Antibody variants against a bacterial EfeO-type cupredoxin-like protein

The target is a bacterial EfeO-type cupredoxin-like domain-containing protein: MRPATLWGLFFAGLLTLPAYGVEETTVQLVARDGKFFPAELIVPQGRKIRIEIRNEGKDPVEFESMELRKEKVLAPDSKSVVVIVPQQPGSYKFFDDFHPKTGQGVLVVK

The starting antibody Fv, with its heavy chain (HC) and light chain (LC) each numbered sequentially, is: VH: QVQLVQSGAEVKKPGASVKVSCKAFGYTFTRYGFHWVRQAPGQGLEWVGSINFEIDFTRYAQKFQGRVTMTRDTSISTAYMELSRLRSDDTAVYYCARPLRRSEGTPGSWGQGTMVTVSS VL: DIQMTQSPSSVSASVGDRVTIACQASQYIFNLLNWYQQRPGKAPQLLIYKASNLHSGVPSRFSGSGSGTDFTLTINSLQPEDFATYYCQQRAKRPLTFGGGTKLEIK

Here is the predicted structure of the unmutated complex.
């Protein structure tokens, strides 16, 4: 006779084991007064990058990077997320096209 | 190819309203907004305002605040600008223009213009 | 508001000439300056964005330069279709504002 109870319990236990999740680093970015805070985001190489953006201003803002090929527009007083695939070490500029005079930043991958 | 086709010329009396349409072709309408720009006869260009469809945000030049409304109908890829309480100095050609990017930045492709004449 | 001052207000030139048009901003606008061509009875058409980048389909005889507050549009080897009014326009600050225009006329 096969021990069905033992096999079924191990199968259920295997389904509950934590899978190795996506390697991800999370950073915070605030847009306010036509500027980004911080202006420099530092992240490790080899990780997916989750940028949690909050627009605290009364104007729309944008996270735009030609190098990262990202463009995300945020309404006033809103939140959003930009996810970036792992990057080689380097500096990757981004800017806010609604406030191009002051809305500058850089993602530094080390 | 981006193409913007505007409604025909209108003649209005002072105090009336006008609603100019701008139908878009050749791109994903809801990803961009519009600028609206006017030009009085023999004069330069004046920005009236902009609308961003993605975030449903409008910005009007201060002199038009309270008299202008910018809207859209996405089912027919058409934007509208309505100007109320018309005066003789509102006589102008009104242009719609799509920005180059998804922000309200550089006016890129322009419609052919709609002449609005306000006279008694 | 940022005021845009164009000079000259008009210029007479012949086919084949080199023409320069100046635009000055009342505030620092980096390179956030556009140039438009408007032929009589037609809508404006974008020529140059971010001071020096040619818009798609614009002939290479057009060029733009400058940054900060002082900008120049240059037309090399003027062609018959280039007789039009030219406007600069800033996008650094809202409201968007245009220069008063430069009318280029055939001599």
């Amino acid at each position: 006779m096969r021990p069905a109870t033992l096999w079924g319990l191990f199968f259920a236990g295997l389904l509950t084991l934590p899978a190795y999740g996506v390697e991800e680093t999370t950073v915070q970015l605030v847009a306010r007064d036509g500027k980004f805070f911080p202006a420099e985001l530092i992240v490790p190489q080899g990780r997916k990058i989750r940028i949690e953006i909050r627009n605290e201003g009364k104007d729309p803002v944008e996270f735009e990077s030609m190098e990262l090929r990202k463009e995300k527009v945020l309404a006033p007083d809103s939140k959003s997320v930009v996810v970036i695939v792992p990057q080689q070490p380097g500096s990757y500029k981004f800017f806010d096209d609604f406030h191009p005079k002051t809305g500058q930043g850089v993602l530094v991958v080390k | 190819q981006v193409q913007l086709v505007q409604s025909g010329a209108e003649v209005k009396k002072p105090g009336a309203s006008v609603k100019v349409s701008c139908k878009a072709f050749g791109y994903t309408f809801t990803r961009y907004g519009f600028h609206w720009v006017r030009q009085a006869p023999g004069q330069g260009l004046e920005w009236v305002g902009s609308i961003n469809f993605e975030i449903d945000f409008t910005r009007y030049a201060q002199k038009f605040q309270g008299r202008v409304t910018m809207t859209r109908d996405t089912s027919i890829s058409t934007a509208y600008m309505e100007l109320s309480r018309l005066r003789s100095d509102d006589t102008a050609v009104y242009y719609c223009a799509r920005p180059l990017r998804r922000s309200e930045g550089t006016p890129g492709s322009w419609g052919q213009g709609t002449m609005v004449t306000v006279s008694s | 508001d940022i005021q845009m001052t164009q000079s000259p207000s008009s210029v007479s030139a012949s086919v084949g000439d080199r023409v320069t048009i100046a635009c000055q901003a009342s505030q620092y606008i980096f390179n956030l300056l556009n140039w438009y061509q408007q032929r009589p009875g037609k809508a404006p058409q974008l020529l140059i964005y971010k001071a020096s980048n040619l818009h798609s389909g614009v002939p290479s005889r057009f060029s733009g330069s400058g940054s900060g507050t002082d900008f120049t549009l240059t037309i090399n080897s003027l062609q018959p279709e280039d007789f039009a009014t030219y406007y600069c326009q800033q996008r650094a600050k809202r409201p968007l504002t245009f220069g008063g225009g430069t009318k280029l006329e055939i001599k």

All structures and binding changes here are computed rather than measured, and reflect how a structure prediction model rates each variant's interface.

What happens with HC R59N + HC S103N, when the arginine forms a salt bridge with target D59, and the serine hydrogen-bonds to target D97 and rests against F98? Predicted affinity decreases, so the starting design remains the current lead. The candidate cannot be placed reliably on the target. Losing the charge that pairs with D59 is a plausible cost, but either mutation could be responsible.

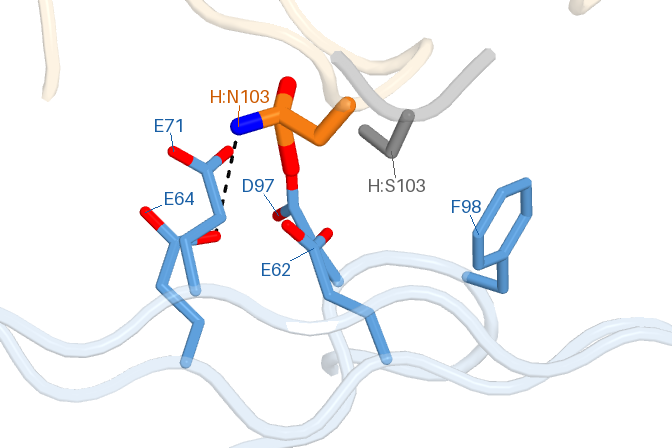
HC S103N, with the old side chain in gray, the new one in orange, and target E62, E64, E71, D97 and F98 in blue. These views use one predicted model apiece and draw its polar contacts as dashes; a bond that most other predictions lack is treated as absent in the text.

How does HC S103L + LC F30Y fare, replacing that same serine and a phenylalanine that lies against target K101? It is expected to be a weaker binder and is set aside. Its position is too uncertain for contacts to explain the result, though leucine may be too bulky and nonpolar for a site beside target D97.

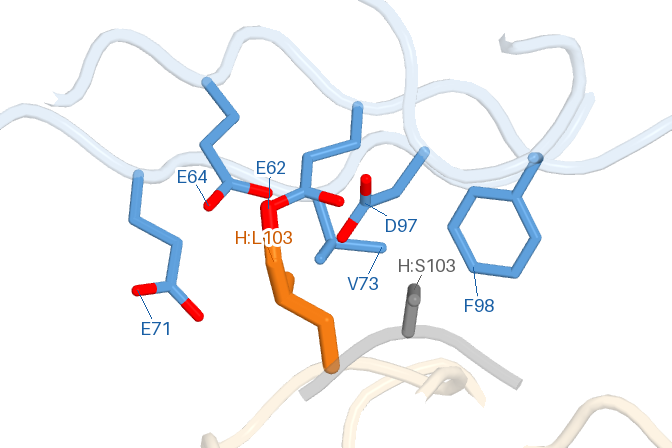
HC S103L among target E62, E64, E71, V73, D97 and F98.

What does LC K93E do, given that this CDR-L3 lysine has no consistent contact with the target? Predicted affinity increases greatly, and the candidate becomes the current lead. The glutamate forms a salt bridge with target K101, so the likely benefit is attraction where there was a like charge. Elsewhere, HC R101 gains a salt bridge to target D97 and HC R102 gains one to E71, while the backbone hydrogen bonds from HC R102 to E71 and from LC Y28 to K101 disappear.

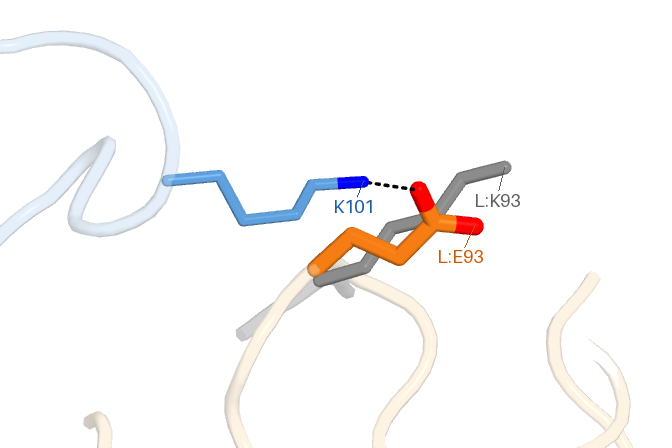
LC K93E beside target K101.

What comes of HC F57I + HC R101E, where the phenylalanine leans on target P60 and P76 and the arginine pairs with target E64 and D97? Predicted binding is sharply reduced, and the current lead stays. No dependable pose emerges. A glutamate facing two acidic residues would probably be repelled, and isoleucine may cover the prolines less well than a flat ring.

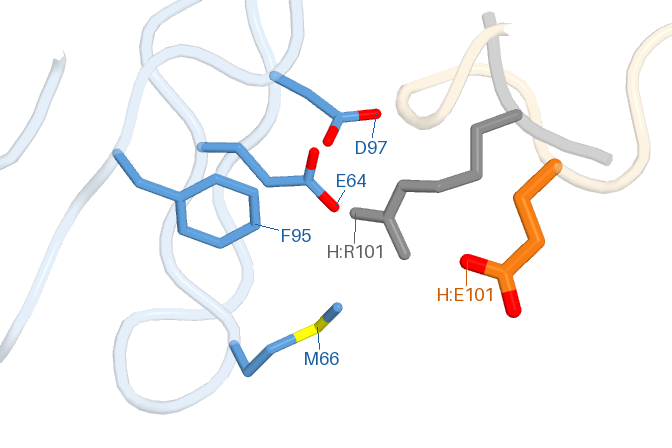
HC R101E, with the variant laid onto the earlier design's pose, near target E64, M66, F95 and D97.

HC R102 forms a salt bridge with target E71 and touches V73, while HC S103 bonds to target D97, so what follows from HC R102E + HC S103I? The pair is predicted to destabilize the complex and is not kept. The new glutamate sits against the like-charged E71, the isoleucine only grazes D97, and HC R101 loses both salt bridges, although HC E104 gains contacts with target D97 and F98. Repulsion and added bulk may together unsettle CDR-H3 on this acidic surface.

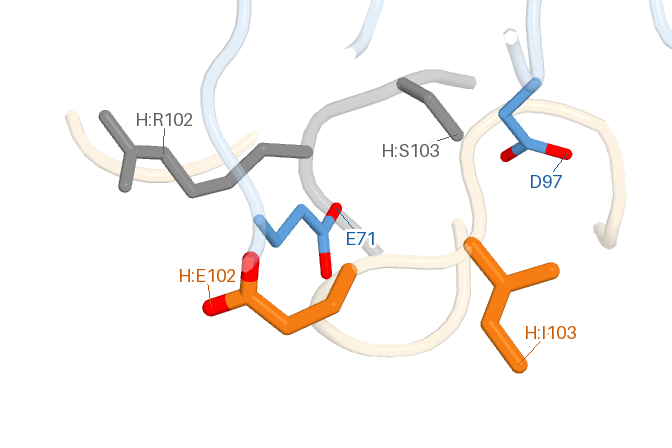
HC R102E + HC S103I, with the old binder laid onto the new pose, beside target E71 and D97.

What about HC N52I + LC F30M, which replaces a CDR-H2 asparagine that just reaches target F98 and the CDR-L1 ring against target K101? This candidate is predicted to bind better and becomes the current lead, with LC K93E carried along. The isoleucine packs against F98, as does HC E104, and the methionine keeps the contact with K101. Nonpolar cover for the target's aromatic ring is a reasonable explanation, though the flexible methionine may also contribute.

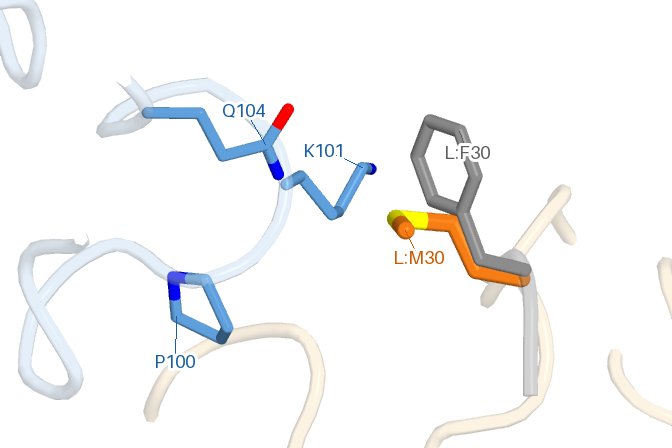
LC F30M with target P100, K101 and Q104.

How does the interface respond to LC Y28R + LC R91L, when the tyrosine has a backbone hydrogen bond with target K101 and the arginine holds target D97 by both its charge and its backbone? Predicted affinity falls, and neither mutation is kept. The new arginine only brushes K101, the leucine hardly reaches target P100, and LC R94 loses a hydrogen bond to the backbone of target F98. Leucine cannot reproduce the polar grip on D97, and contacts gained elsewhere apparently do not make up for the losses.

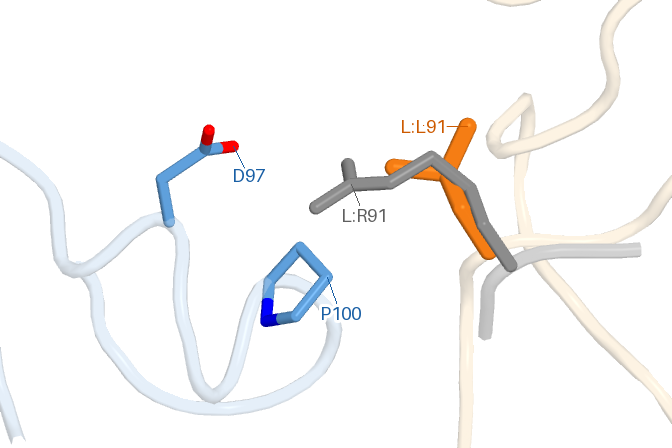
LC R91L next to target D97 and P100.

What is the effect of HC R101N + LC A92E, with the arginine now paired to target E64 and the alanine touching target K101? Predicted binding is essentially unchanged, so the current lead stands. The asparagine hydrogen-bonds to target D97, and the new glutamate forms a salt bridge with K101 as LC E93 loses its own. Both sites seem to trade one polar contact for another, although opposing effects could also be cancelling.

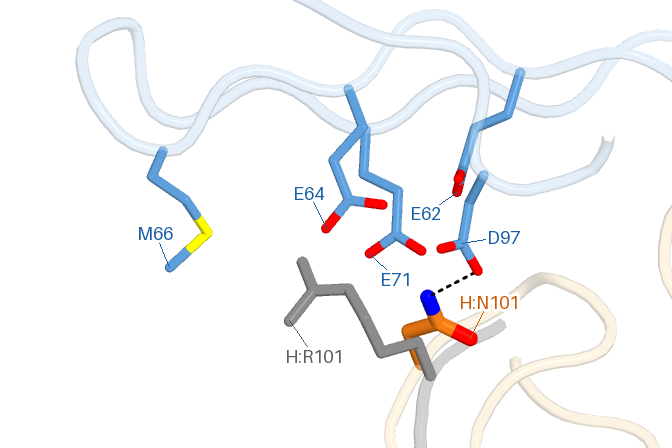
HC R101N amid target E62, E64, M66, E71 and D97.

What if LC R91T + LC R94Q replaces two CDR-L3 arginines, the first bound to target D97 and the second to target D59 and the F98 backbone? The candidate is predicted to bind worse and is dropped. Threonine makes only glancing contact with target P100, glutamine finds no lasting partner, and HC S103 shifts its hydrogen bond from target D97 to E62. The shorter, neutral side chains probably lack the reach and charge that suit these aspartates.

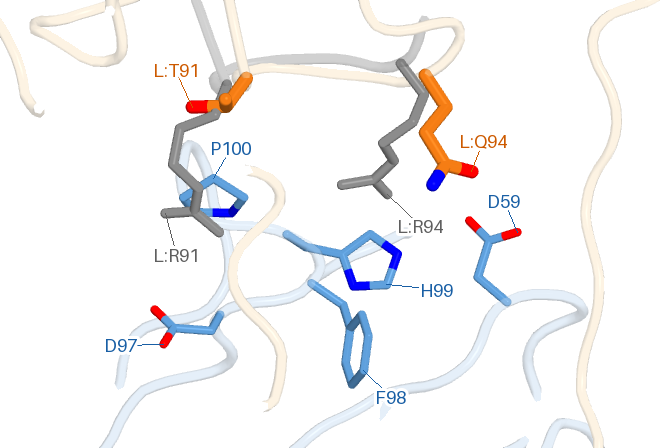
LC R91T + LC R94Q with target D59, D97, F98, H99 and P100.

What does HC S103G do alone, removing the side chain that bonds to target D97 and touches F98? Predicted affinity stays about level, and the current lead keeps its serine. Glycine lightly contacts target V73 and F98, HC R101 gains a salt bridge with target E71, and LC R94 loses its bond to F98. The serine's hydrogen bond therefore looks dispensable, which suggests that any harm from asparagine, leucine or isoleucine here has more to do with size.

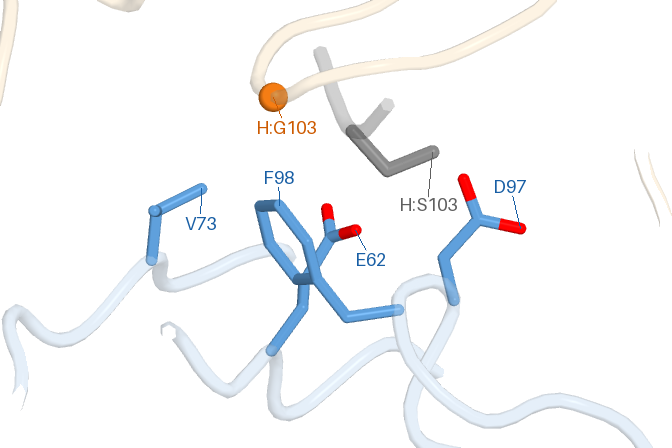
HC S103G near target E62, V73, D97 and F98.

And HC S103T + LC R94H, which changes that serine along with the arginine bound to target D59 and F98? Little changes in predicted binding, and the candidate is not adopted. Threonine hydrogen-bonds to target E62 and E71 and nestles against V73 and F98, while histidine makes no stable contact. A small polar residue appears to fit at HC 103. Either its contacts offset the missing arginine, or that arginine contributes little.

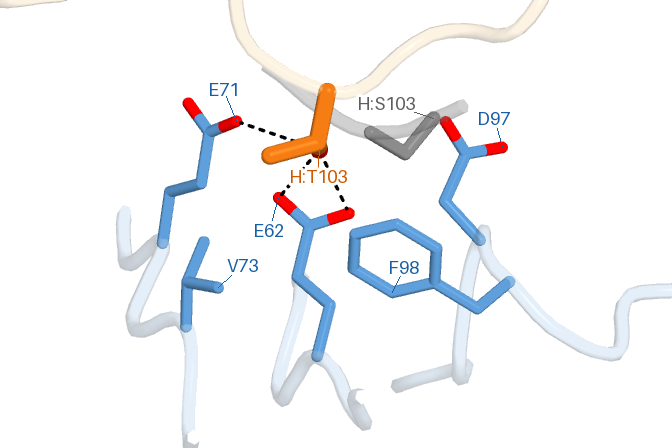
HC S103T with target E62, E71, V73, D97 and F98.

Where does HC I55W + LC E93D lead, given that the isoleucine sits on target P60, V73, L74 and A75 and the glutamate pairs with target K101? This is expected to be a much weaker binder, so the current lead is retained. With no trustworthy pose, the cause remains open. Tryptophan may be too large for the nonpolar patch, and aspartate, one carbon shorter than glutamate, may reach the lysine poorly.

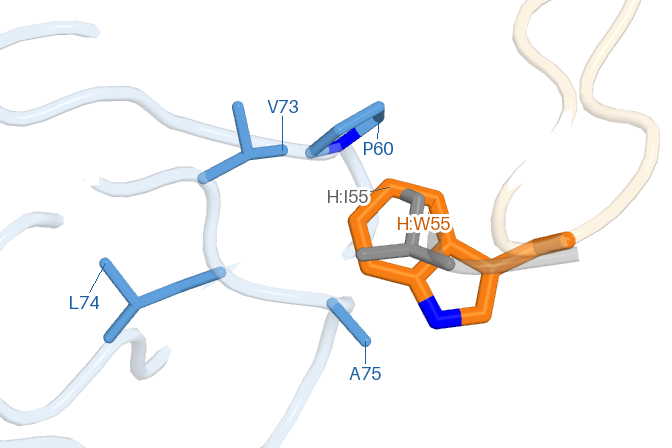
HC I55W at target P60, V73, L74 and A75.

How does HC R102N + LC R91N compare, exchanging the arginines that form salt bridges with target E71 and D97, respectively? Predicted binding is reduced, and both arginines stay. HC N102 makes a backbone hydrogen bond with E71, LC N91 merely skims target P100, and LC R94 loses its bond to target F98. Neutral amides are likely poor substitutes for charge pairs here, and the result agrees with the other candidates that replace LC R91, though none changes it alone.

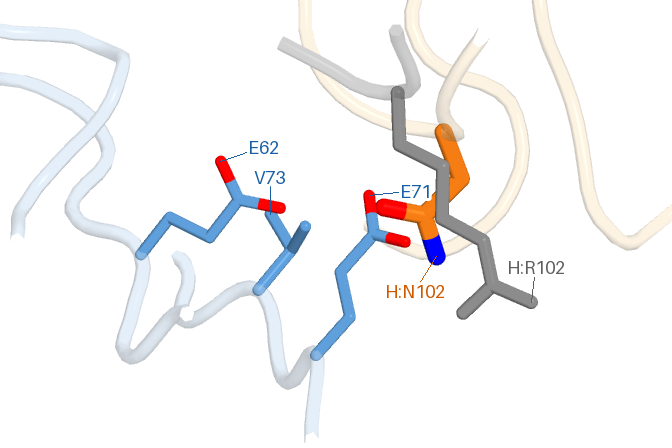
HC R102N beside target E62, E71 and V73.

What results from HC I55F + LC E93Y, which puts aromatic rings in place of the isoleucine on the target's nonpolar patch and the glutamate paired with target K101? Predicted affinity drops steeply, leaving the current lead in place. Phenylalanine touches the same target residues as isoleucine, so the contacts reveal no fault there. Tyrosine lies along K101 and hydrogen-bonds to it, but the salt bridge is gone and LC A92 loses its contact with that lysine. The missing charge is a likely cost, given the effect of LC K93E alone.

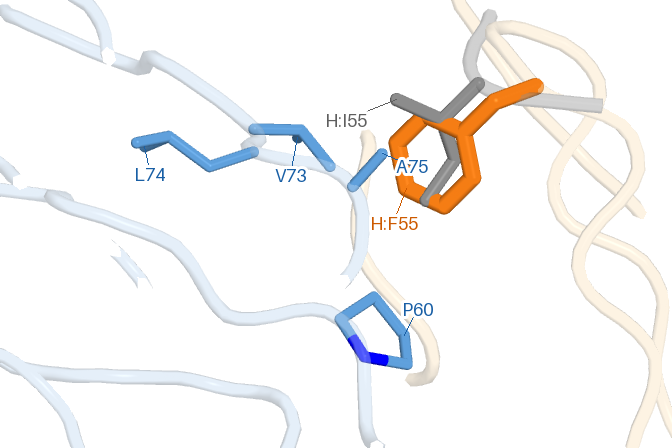
HC I55F with target P60, V73, L74 and A75.

What do the smaller side chains of HC I55V + HC F57T do, where the originals together cover target P60 and the stretch from V73 to P76? They are predicted to destabilize the complex strongly and are not carried forward. Valine no longer reaches target L74, and threonine keeps P60 but loses P76. CDR-H2 probably needs enough nonpolar surface to span this patch, although the two losses cannot be weighed separately.

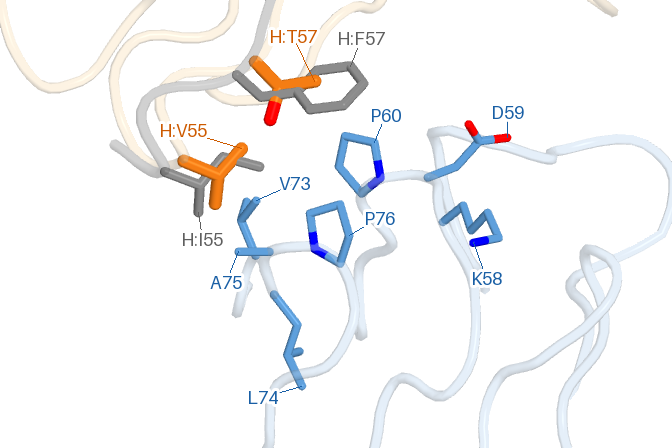
HC I55V + HC F57T with target K58, D59, P60, V73, L74, A75 and P76.

How does HC E104V + LC Y28A turn out, when the glutamate rests on target F98 and the tyrosine has a backbone hydrogen bond with target K101? The candidate is predicted to bind worse than the current lead and is passed over. Valine has no regular contact with the target, alanine scarcely meets K101, and LC R94 loses its bond to F98. Thinner contact around F98 and K101 may outweigh what the heavy chain gains at target P60, E64 and E71.

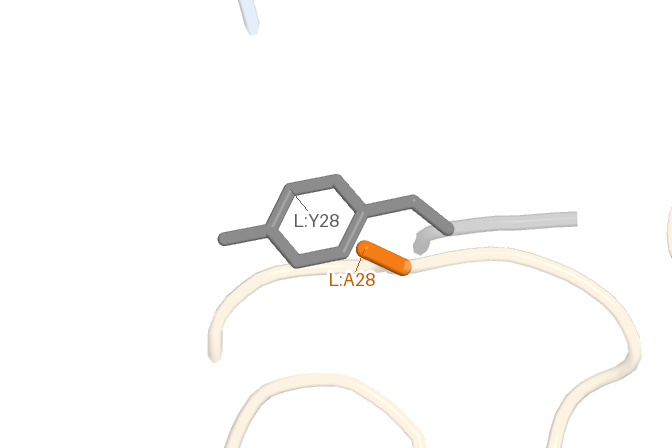
LC Y28A, with no target residue close enough to be drawn.

The best design of the series carries HC N52I + LC F30M + LC K93E. It is predicted to bind far better than the start, with moderate confidence in its modelled interface. Its sequence is: VH: QVQLVQSGAEVKKPGASVKVSCKAFGYTFTRYGFHWVRQAPGQGLEWVGSIIFEIDFTRYAQKFQGRVTMTRDTSISTAYMELSRLRSDDTAVYYCARPLRRSEGTPGSWGQGTMVTVSS VL: DIQMTQSPSSVSASVGDRVTIACQASQYIMNLLNWYQQRPGKAPQLLIYKASNLHSGVPSRFSGSGSGTDFTLTINSLQPEDFATYYCQQRAERPLTFGGGTKLEIK

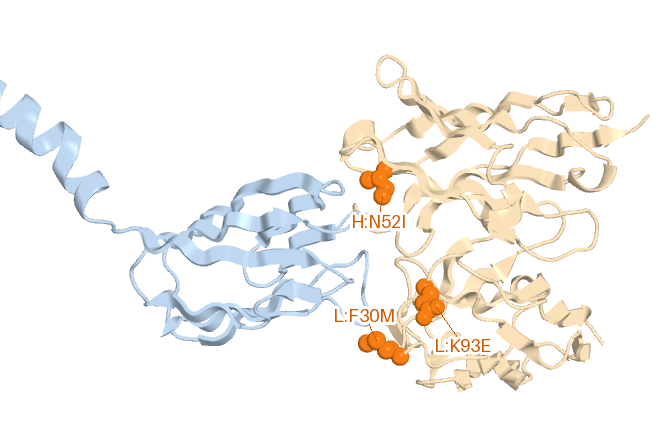
The whole final complex, with the target in pale blue, the binder in pale orange and the side chains that differ from the start as orange spheres.

What, then, does this target want from a binder? The predictions favor matched charges, most clearly a glutamate at LC 93 facing target K101. On evidence from paired mutations, they also favor arginines at LC 91 and HC 102 for target D97 and E71, and more tentatively at HC 59 for target D59. HC R101 and LC R94 appear more replaceable, at least alongside certain other mutations.

For packing, the predictions favor isoleucine at HC 55 and phenylalanine at HC 57 over target P60 and V73 to P76, and the pairing of isoleucine at HC 52 against target F98 with methionine at LC 30 against K101. HC 103 is best kept small, as serine, glycine or threonine, and HC E104 and LC Y28 seem worth retaining. The predictions argue against acidic residues at HC 101 or HC 102, bulk at HC 103, resizing the side chains on the nonpolar patch, and leaving target K101 without a negative partner within reach.